The target, an Alicyclobacillus winged helix-turn-helix domain-containing protein: MDTNFTQVALRPGLVLDFHREELVQDGLSVSLSKIQFRILHLLALHLGHPVRTDDIIEYAWGKERNISRSELYVYISRLRARVGDNPYSPKLIISIRGLGYLLRSEMEKSS

The starting binder, an antibody Fv: VH: QVQLVQSGAEVKKPGASVKVSCKASGYVSDIDLAHWVRQAPGQGLEWVGWIFPSEDLTFYAQKFRGRVTMTRDTSISTAYMELSRLRSDDTAVYYCARVPVPRRGKKMSSPPWGRGTLVTVSS VL: QAVLTQPPSVSGAPGQRVTISCTGSSSGIVVLNLVHWYQQLPGTAPKLLIYEASKRPSGVPDRFSGSKSGTSASLAITGLQAEDEADYYCQSRDLSLNSKVFGGGTQLTVL

Backbone model:
Amino acid sequence: MDTNFTQVALRPGLVLDFHREELVQDGLSVSLSKIQFRILHLLALHLGHPVRTDDIIEYAWGKERNISRSELYVYISRLRARVGDNPYSPKLIISIRGLGYLLRSEMEKSS
Amino acid sequence: QVQLVQSGAEVKKPGASVKVSCKASGYVSDIDLAHWVRQAPGQGLEWVGWIFPSEDLTFYAQKFRGRVTMTRDTSISTAYMELSRLRSDDTAVYYCARVPVPRRGKKMSSPPWGRGTLVTVSS
Amino acid sequence: QAVLTQPPSVSGAPGQRVTISCTGSSSGIVVLNLVHWYQQLPGTAPKLLIYEASKRPSGVPDRFSGSKSGTSASLAITGLQAEDEADYYCQSRDLSLNSKVFGGGTQLTVL
Repeated sequence: MDTNFTQVALRPGLVLDFHREELVQDGLSVSLSKIQFRILHLLALHLGHPVRTDDIIEYAWGKERNISRSELYVYISRLRARVGDNPYSPKLIISIRGLGYLLRSEMEKSS
Repeated sequence: QVQLVQSGAEVKKPGASVKVSCKASGYVSDIDLAHWVRQAPGQGLEWVGWIFPSEDLTFYAQKFRGRVTMTRDTSISTAYMELSRLRSDDTAVYYCARVPVPRRGKKMSSPPWGRGTLVTVSS
Repeated sequence: QAVLTQPPSVSGAPGQRVTISCTGSSSGIVVLNLVHWYQQLPGTAPKLLIYEASKRPSGVPDRFSGSKSGTSASLAITGLQAEDEADYYCQSRDLSLNSKVFGGGTQLTVL
């Protein structure tokens, strides 16, 4: 049996599947680009804790790509749309000024 | 280097609240997290939560949600943890630490920790 | 209930090698590549020894090392010295509770 962290619930009806590299929204698969998945995957591995912009860039694009902070911003904006996060008042993908991004689950407490 | 000075020991009755302070004496980065960790006598470490001082963003362990509040006063480089509705099993040493988010390719310096604040809840 | 399982105690003679294991014991744990190790000398605050499974902060001697394999992480101490007598804690994430969790701790005795 594998480990039990192959997926993370982000909110009711929204799950990131690490093995399939996809989002599942209300039972329906939402495909992610390779870059989109890698960004979400790293943030989910650190769920509830900031991840530095440079680390996100390296994880998603690799060491040899020189991706700017503004390019990452565009990808984050697209990811917010994919996960149904409000880009003007985000609750899942939170920008941390001067540092990077944090993924927060709206599944904080189910009991 | 940076030292974290915590407030003194406290004795409280069940049902009361306690507020522990943690003041940095020296430069700390605005982007370092202020973590709180407790240790009951003879027991292991238990994470309580963190606060991001520059934006007053907090994250609490589920066990403490509804009873813990973490705040800060950046003008005096101080973080606070308040725990309410105290019970005897809240008796512990409460530690603060200023922990940087690790950087790829850079060795992290050992994060500073406070010396701890003993909170005793006597029934 | 142990979320991260450590042996309660280990011992070794000066100059020997000791290892301390840290095993995830339930579902909803663990990103083992994010395991941290702390040393706590008697009467003092914990001190970070190893972060992200195998990285050493500046000032920590290289006789302290960390590794991971399968569902376990390990702290190794070589060239054991009297001042290594302390409690050692592993720490990781519990993605099911969206929180950080410490192991129960290991008391190291230097004989």

The site spans target residues H46 to R52, helical D55 and E58, and a strand-and-loop patch from I96 to L102. Binder residues are marked heavy or light; all others are the target's. Numbering is sequential along each chain. All structures and effects on binding are computed, not measured. Each round compares a variant with the incumbent, the best design so far.

After heavy P102S in round 1, the binder is predicted to hold the target far more loosely than the starting design does. This CDR-H3 proline only grazes R52 and D55, yet the serine variant cannot be placed reliably on the target. The proline stays; its rigid ring may shape the loop.

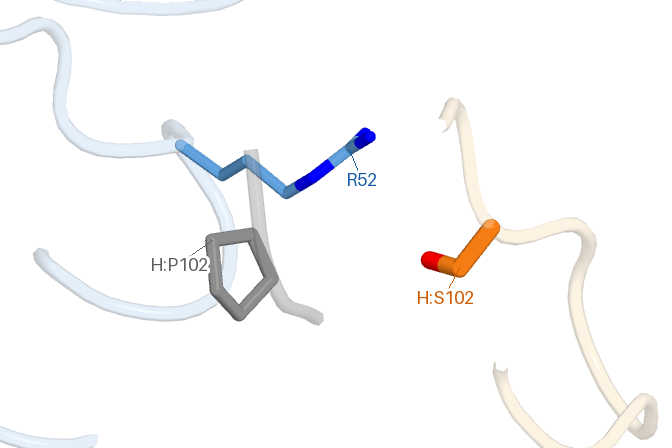
Heavy P102S is overlaid on the earlier design's pose, with the old side chain gray, the new one orange and target R52 blue. Dashes in these pictures mark polar contacts in a single prediction; the description keeps to bonds found in a majority of the models.

In round 2, the modelled interface after light R93H is plausibly as stable as before. Histidine keeps the CDR-L3 arginine's hydrogen bond to the L47 backbone but not its packing against H46 and H49, which therefore seems dispensable. Arginine is retained.

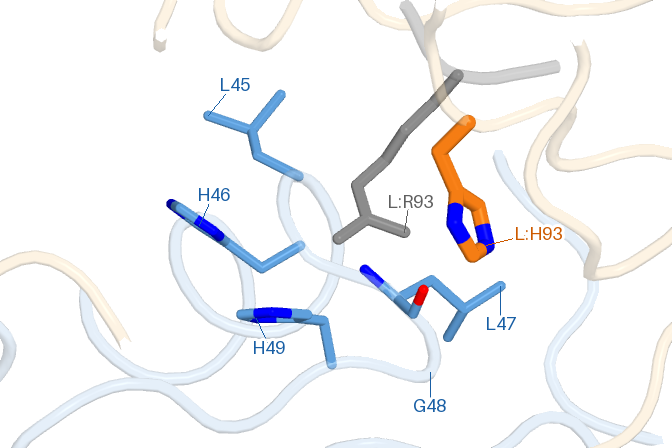
Light R93H is shown with target L45 through H49.

Round 3 concerns light N98Q: predicted binding improves. In CDR-L3, asparagine packs only against L47, whereas glutamine also meets target R104 and S105 and hydrogen-bonds to the S105 backbone. Its extra methylene plausibly supplies the reach. Elsewhere, light L95 gains contact with L45, and heavy R104 loses its backbone hydrogen bond to D55. The variant becomes the incumbent.

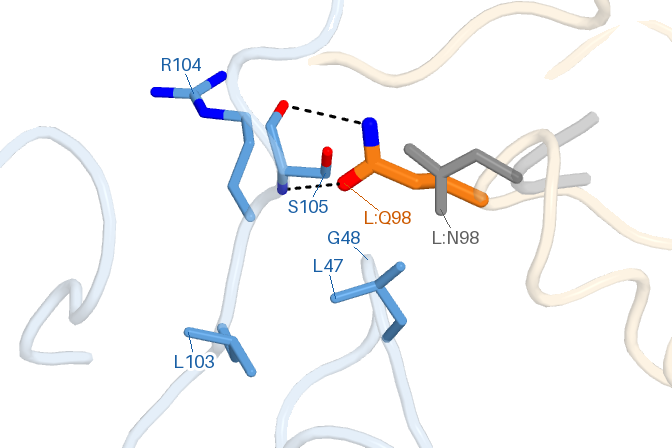
Light N98Q is shown with target L47, R104 and S105.

In round 4, the predicted affinity conferred by heavy I31F + heavy E55Q + light K100H exceeds the incumbent's. In CDR-H1, phenylalanine lies against R97, G98 and L99, which isoleucine only brushes. In CDR-H2, glutamine keeps glutamate's hydrogen bond to the R97 backbone, adds one to the S95 backbone and packs against I96. Light position 100 skims H49 with either side chain. All three mutations are carried forward, though this round cannot apportion the credit.

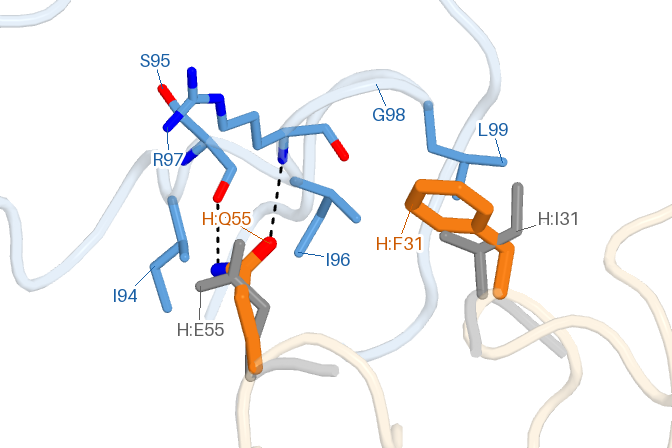
Heavy E55Q and heavy I31F are shown with target I94 through L99.

Computed binding strength for the round 5 variant, light L95M, seems level with the incumbent's. Methionine extends this CDR-L3 contact from L45 to F5 and L47, but the heavy P102 backbone loses a hydrogen bond to R52, among other shifts. Gains and losses may cancel, and leucine stays.

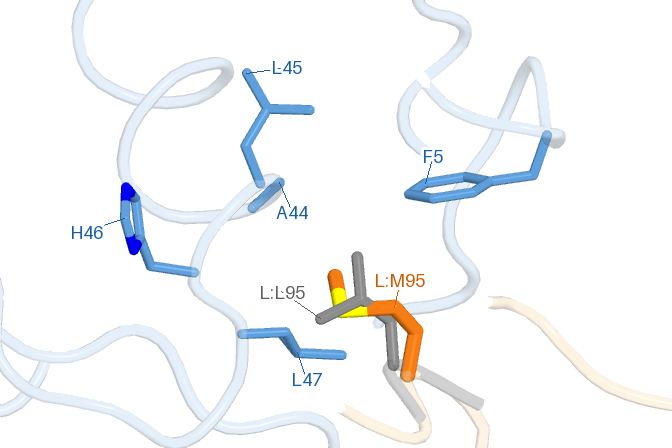
Light L95M is shown with target F5, L45 and L47.

Introducing heavy R104K in round 6 leaves predicted affinity essentially unchanged. Lysine preserves the CDR-H3 arginine's packing and salt bridge with E58 while avoiding its close approach to the like-charged K63. Either cation appears to serve, and arginine remains.

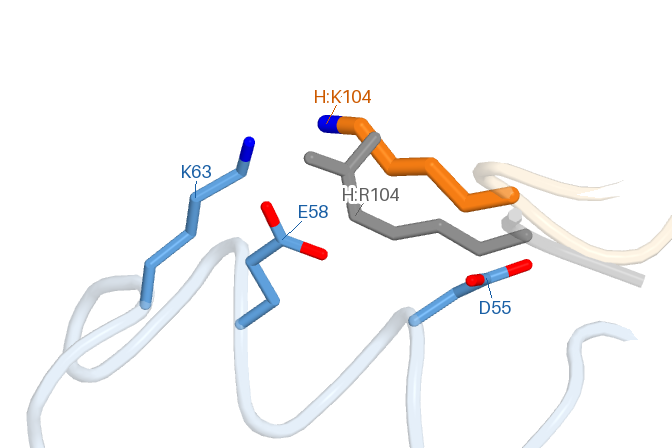
Heavy R104K is shown with target D55, E58 and K63.

After heavy F31S + heavy W50N + heavy F59T in round 7, the binder is expected to grip more loosely than the incumbent. Heavy F31 covers R97 to L99, heavy W50 covers P50 and L102, and heavy F59 covers G48, L102 and target R104. Their smaller, polar replacements hardly reach the target. Lost aromatic packing is the likely cause, although no single mutation is isolated, and none is kept.

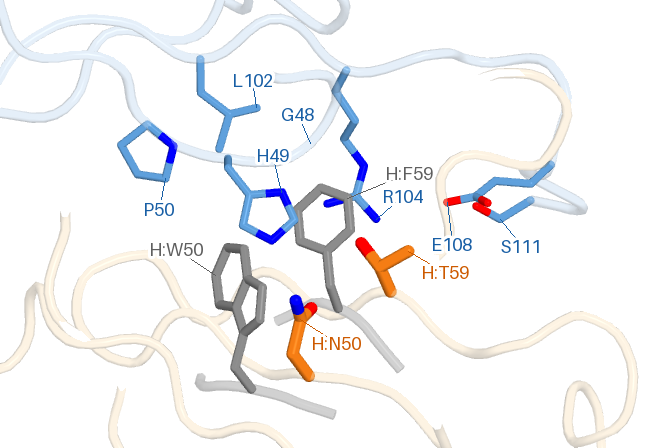
Heavy F59T and heavy W50N are shown with target G48, P50, L102 and R104.

In round 8, the modelled interface after heavy V101Y is plausibly far less stable. The CDR-H3 valine nestles among H49, P50, R52 and L99. Tyrosine keeps the backbone hydrogen bond to R52 but no longer packs against H49 or R52, and heavy L33 also loses H49. The ring is probably too bulky here, despite new polar contacts elsewhere. Valine stays.

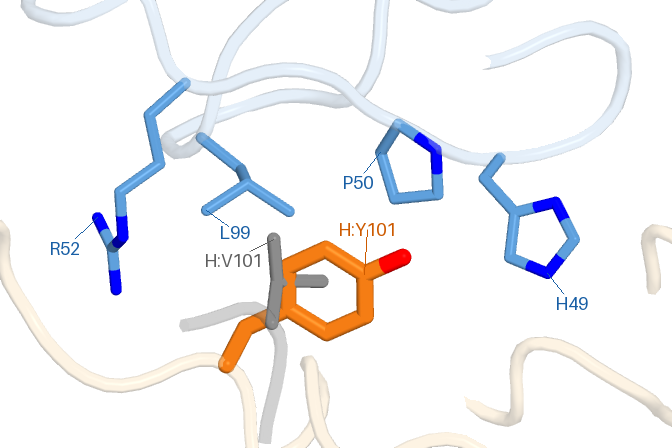
Heavy V101Y is shown with target H49, P50, R52 and L99.

Round 9 concerns heavy V101I: predicted binding holds. Isoleucine gives up valine's contact with H49 but retains P50, R52, L99 and the backbone hydrogen bond. Set beside tyrosine, this suggests that the position suits a compact, branched aliphatic residue. The incumbent stands.

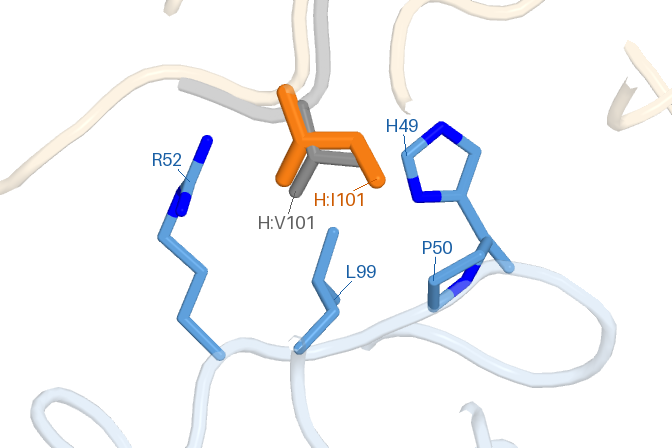
Heavy V101I is shown with target H49, P50, R52 and L99.

In round 10, the computed affinity conferred by heavy R103Q + light N33L + light Q98T trails the incumbent's. Heavy Q103 still rests against R52, without arginine's like charge. Light L33 loses asparagine's contact with M1, and light T98 keeps L47 but forfeits G48 and S105, including the hydrogen bond. Threonine's shorter reach may contribute, but the effects are not separated. All three are discarded.

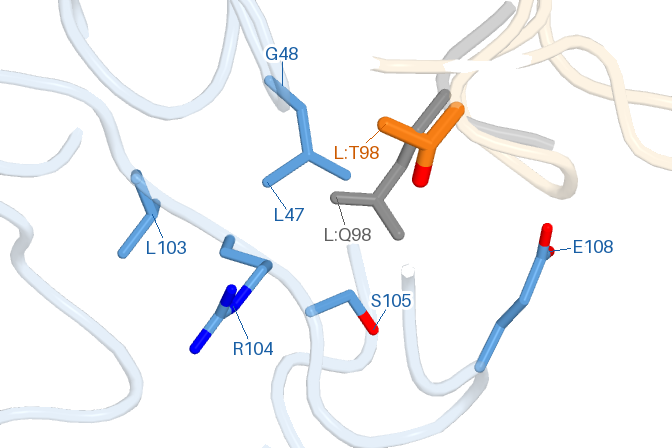
Light Q98T is shown with target L47, G48 and S105.

Predicted binding strength for the round 11 variant, heavy Q55E, seems level with the incumbent's. The restored glutamate lacks glutamine's hydrogen bonds to the S95 and R97 backbones and only skims I96 and R97. Those bonds apparently add little, so the round 4 gain may owe more to the other mutations. Glutamine is retained.

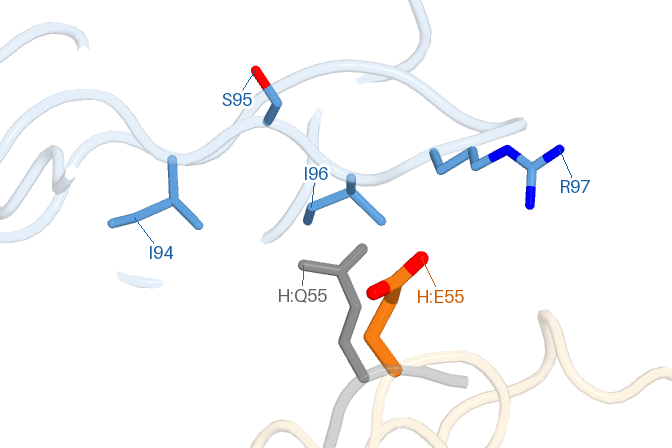
Heavy Q55E is shown with target I94 through R97.

Introducing light N33V in round 12 leaves expected affinity about the same. This CDR-L1 position trades packing against M1 for packing against D2, and light V31 also releases M1. The target's N-terminus seems to tolerate either arrangement, and asparagine stays.

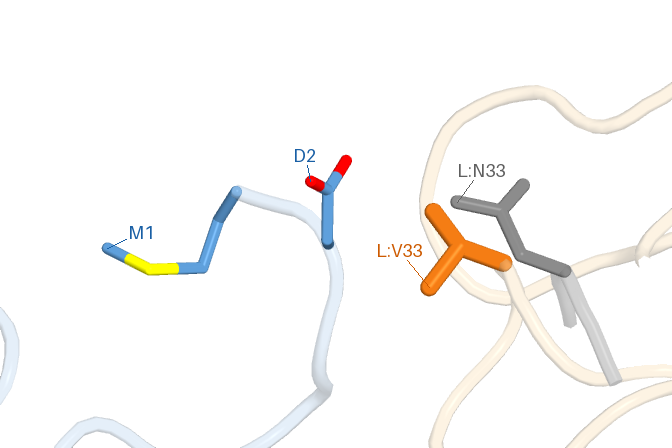
Light N33V is shown with target M1 and D2.

In round 13, the modelled interface after light I29W is plausibly as stable as before. The CDR-L1 isoleucine sits against F5, whereas tryptophan only brushes N4 and F5. Light V31 picks up F5, perhaps compensating. The mutation is not adopted.

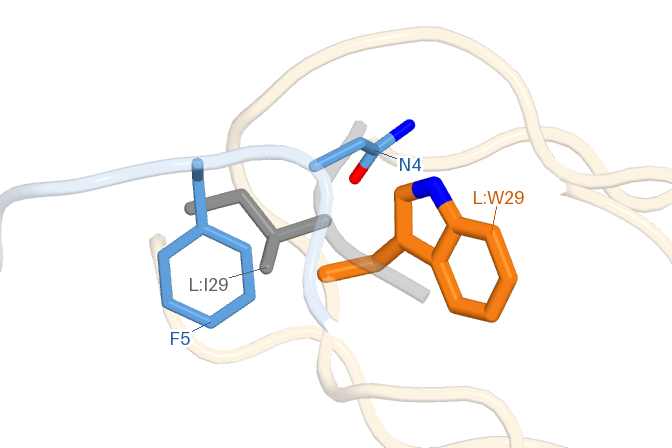
Light I29W is shown with target N4 and F5.

Round 14 concerns light Q98N: predicted binding worsens. Asparagine touches L47 and E108 but loses G48, S105 and the hydrogen bond to the S105 backbone, while light R93 loses a hydrogen bond to H46. This reversal of round 3 supports the inference that glutamine's length matters, and glutamine stays.

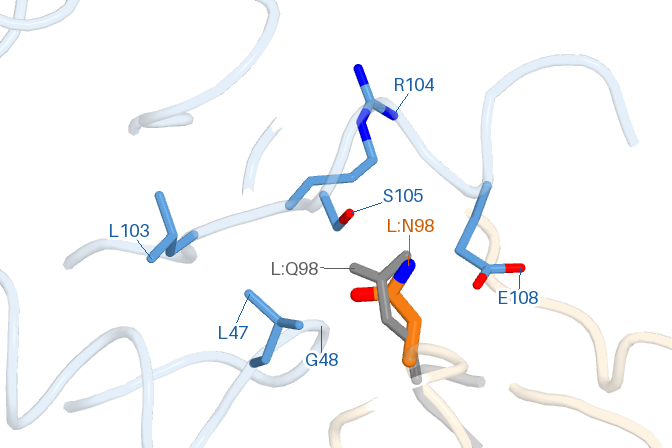
Light Q98N is shown with target L47, G48, S105 and E108.

In round 15, the predicted affinity conferred by heavy F52L exceeds the incumbent's. Both side chains pack against I96 from CDR-H2. Heavy R104 regains its backbone hydrogen bond to D55, but it also does so in variants that fare no better, so the contacts do not explain the gain. Leucine is carried forward.

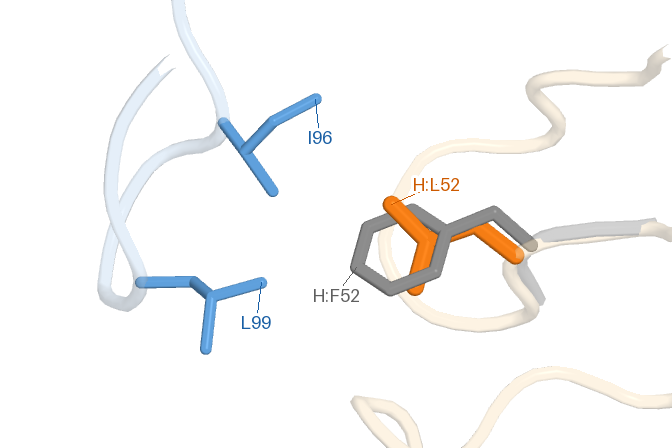
Heavy F52L is shown with target I96 and L99.

Computed binding strength for the round 16 variant, heavy R103L + light L32F + light L34D, seems level with the incumbent's. Heavy L103 keeps the packing against R52 and removes a like charge. Light F32 loses leucine's backbone-to-backbone hydrogen bond with D2, and light D34 replaces packing against H46 with a hydrogen bond. These effects may be small or offsetting, and the incumbent stands.

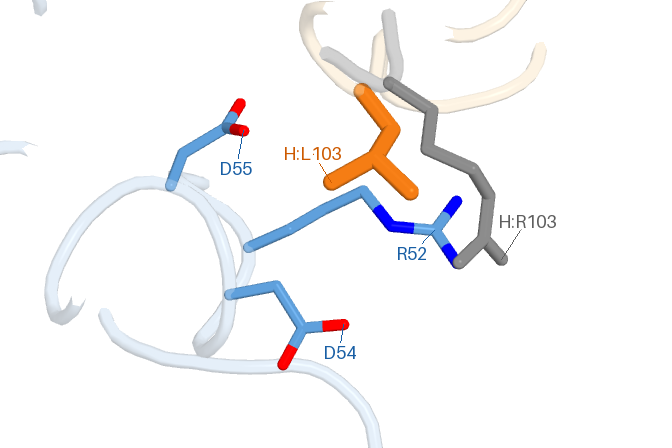
Heavy R103L is shown with target R52, D54 and D55.

Introducing light L32R in round 17 leaves predicted affinity essentially unchanged. Arginine finds no lasting contact, the backbone hydrogen bond with D2 disappears, and light N33 releases M1. Again, the target's extreme N-terminus appears to matter little. Leucine remains.

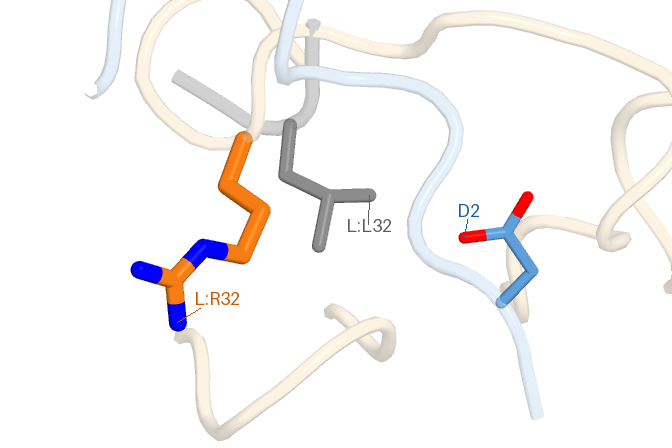
Light L32R is shown with target D2.

The best design of the series is the round 15 variant, carrying heavy I31F + heavy F52L + heavy E55Q + light N98Q + light K100H. Its interface is modelled with confidence, and it is predicted to bind far better than the start.

Its sequence: VH: QVQLVQSGAEVKKPGASVKVSCKASGYVSDFDLAHWVRQAPGQGLEWVGWILPSQDLTFYAQKFRGRVTMTRDTSISTAYMELSRLRSDDTAVYYCARVPVPRRGKKMSSPPWGRGTLVTVSS VL: QAVLTQPPSVSGAPGQRVTISCTGSSSGIVVLNLVHWYQQLPGTAPKLLIYEASKRPSGVPDRFSGSKSGTSASLAITGLQAEDEADYYCQSRDLSLQSHVFGGGTQLTVL

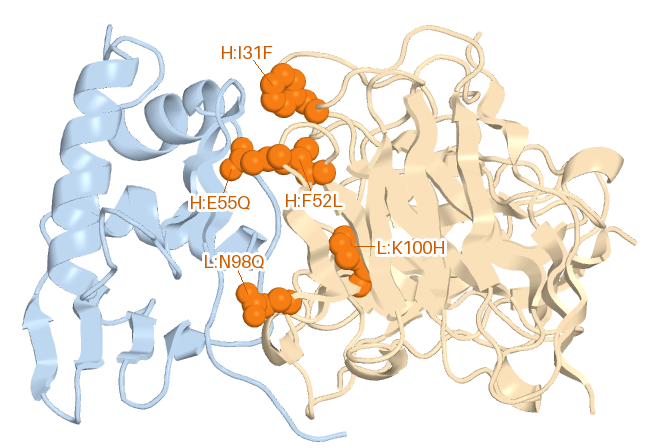
The final complex is shown with the target pale blue, the binder pale orange and side chains that differ from the start as orange spheres.

Against this target, the predictions favor proline at heavy 102, valine or isoleucine at heavy 101 beside P50 and R52, and glutamine at light 98 to reach the S105 backbone. They prefer leucine to phenylalanine at heavy 52, against I96. Aromatics at heavy 31, 50 and 59 are favored as a group, covering R97 to L99, P50 and L102. Either arginine or lysine at heavy 104 pairs with E58, while heavy 55, light 93, light 95 and the CDR-L1 positions tested singly tolerate the alternatives tried. The changes to avoid are serine at heavy 102, a bulky ring at heavy 101, a shorter side chain at light 98, and joint replacement of the three heavy-chain aromatics with small polar residues.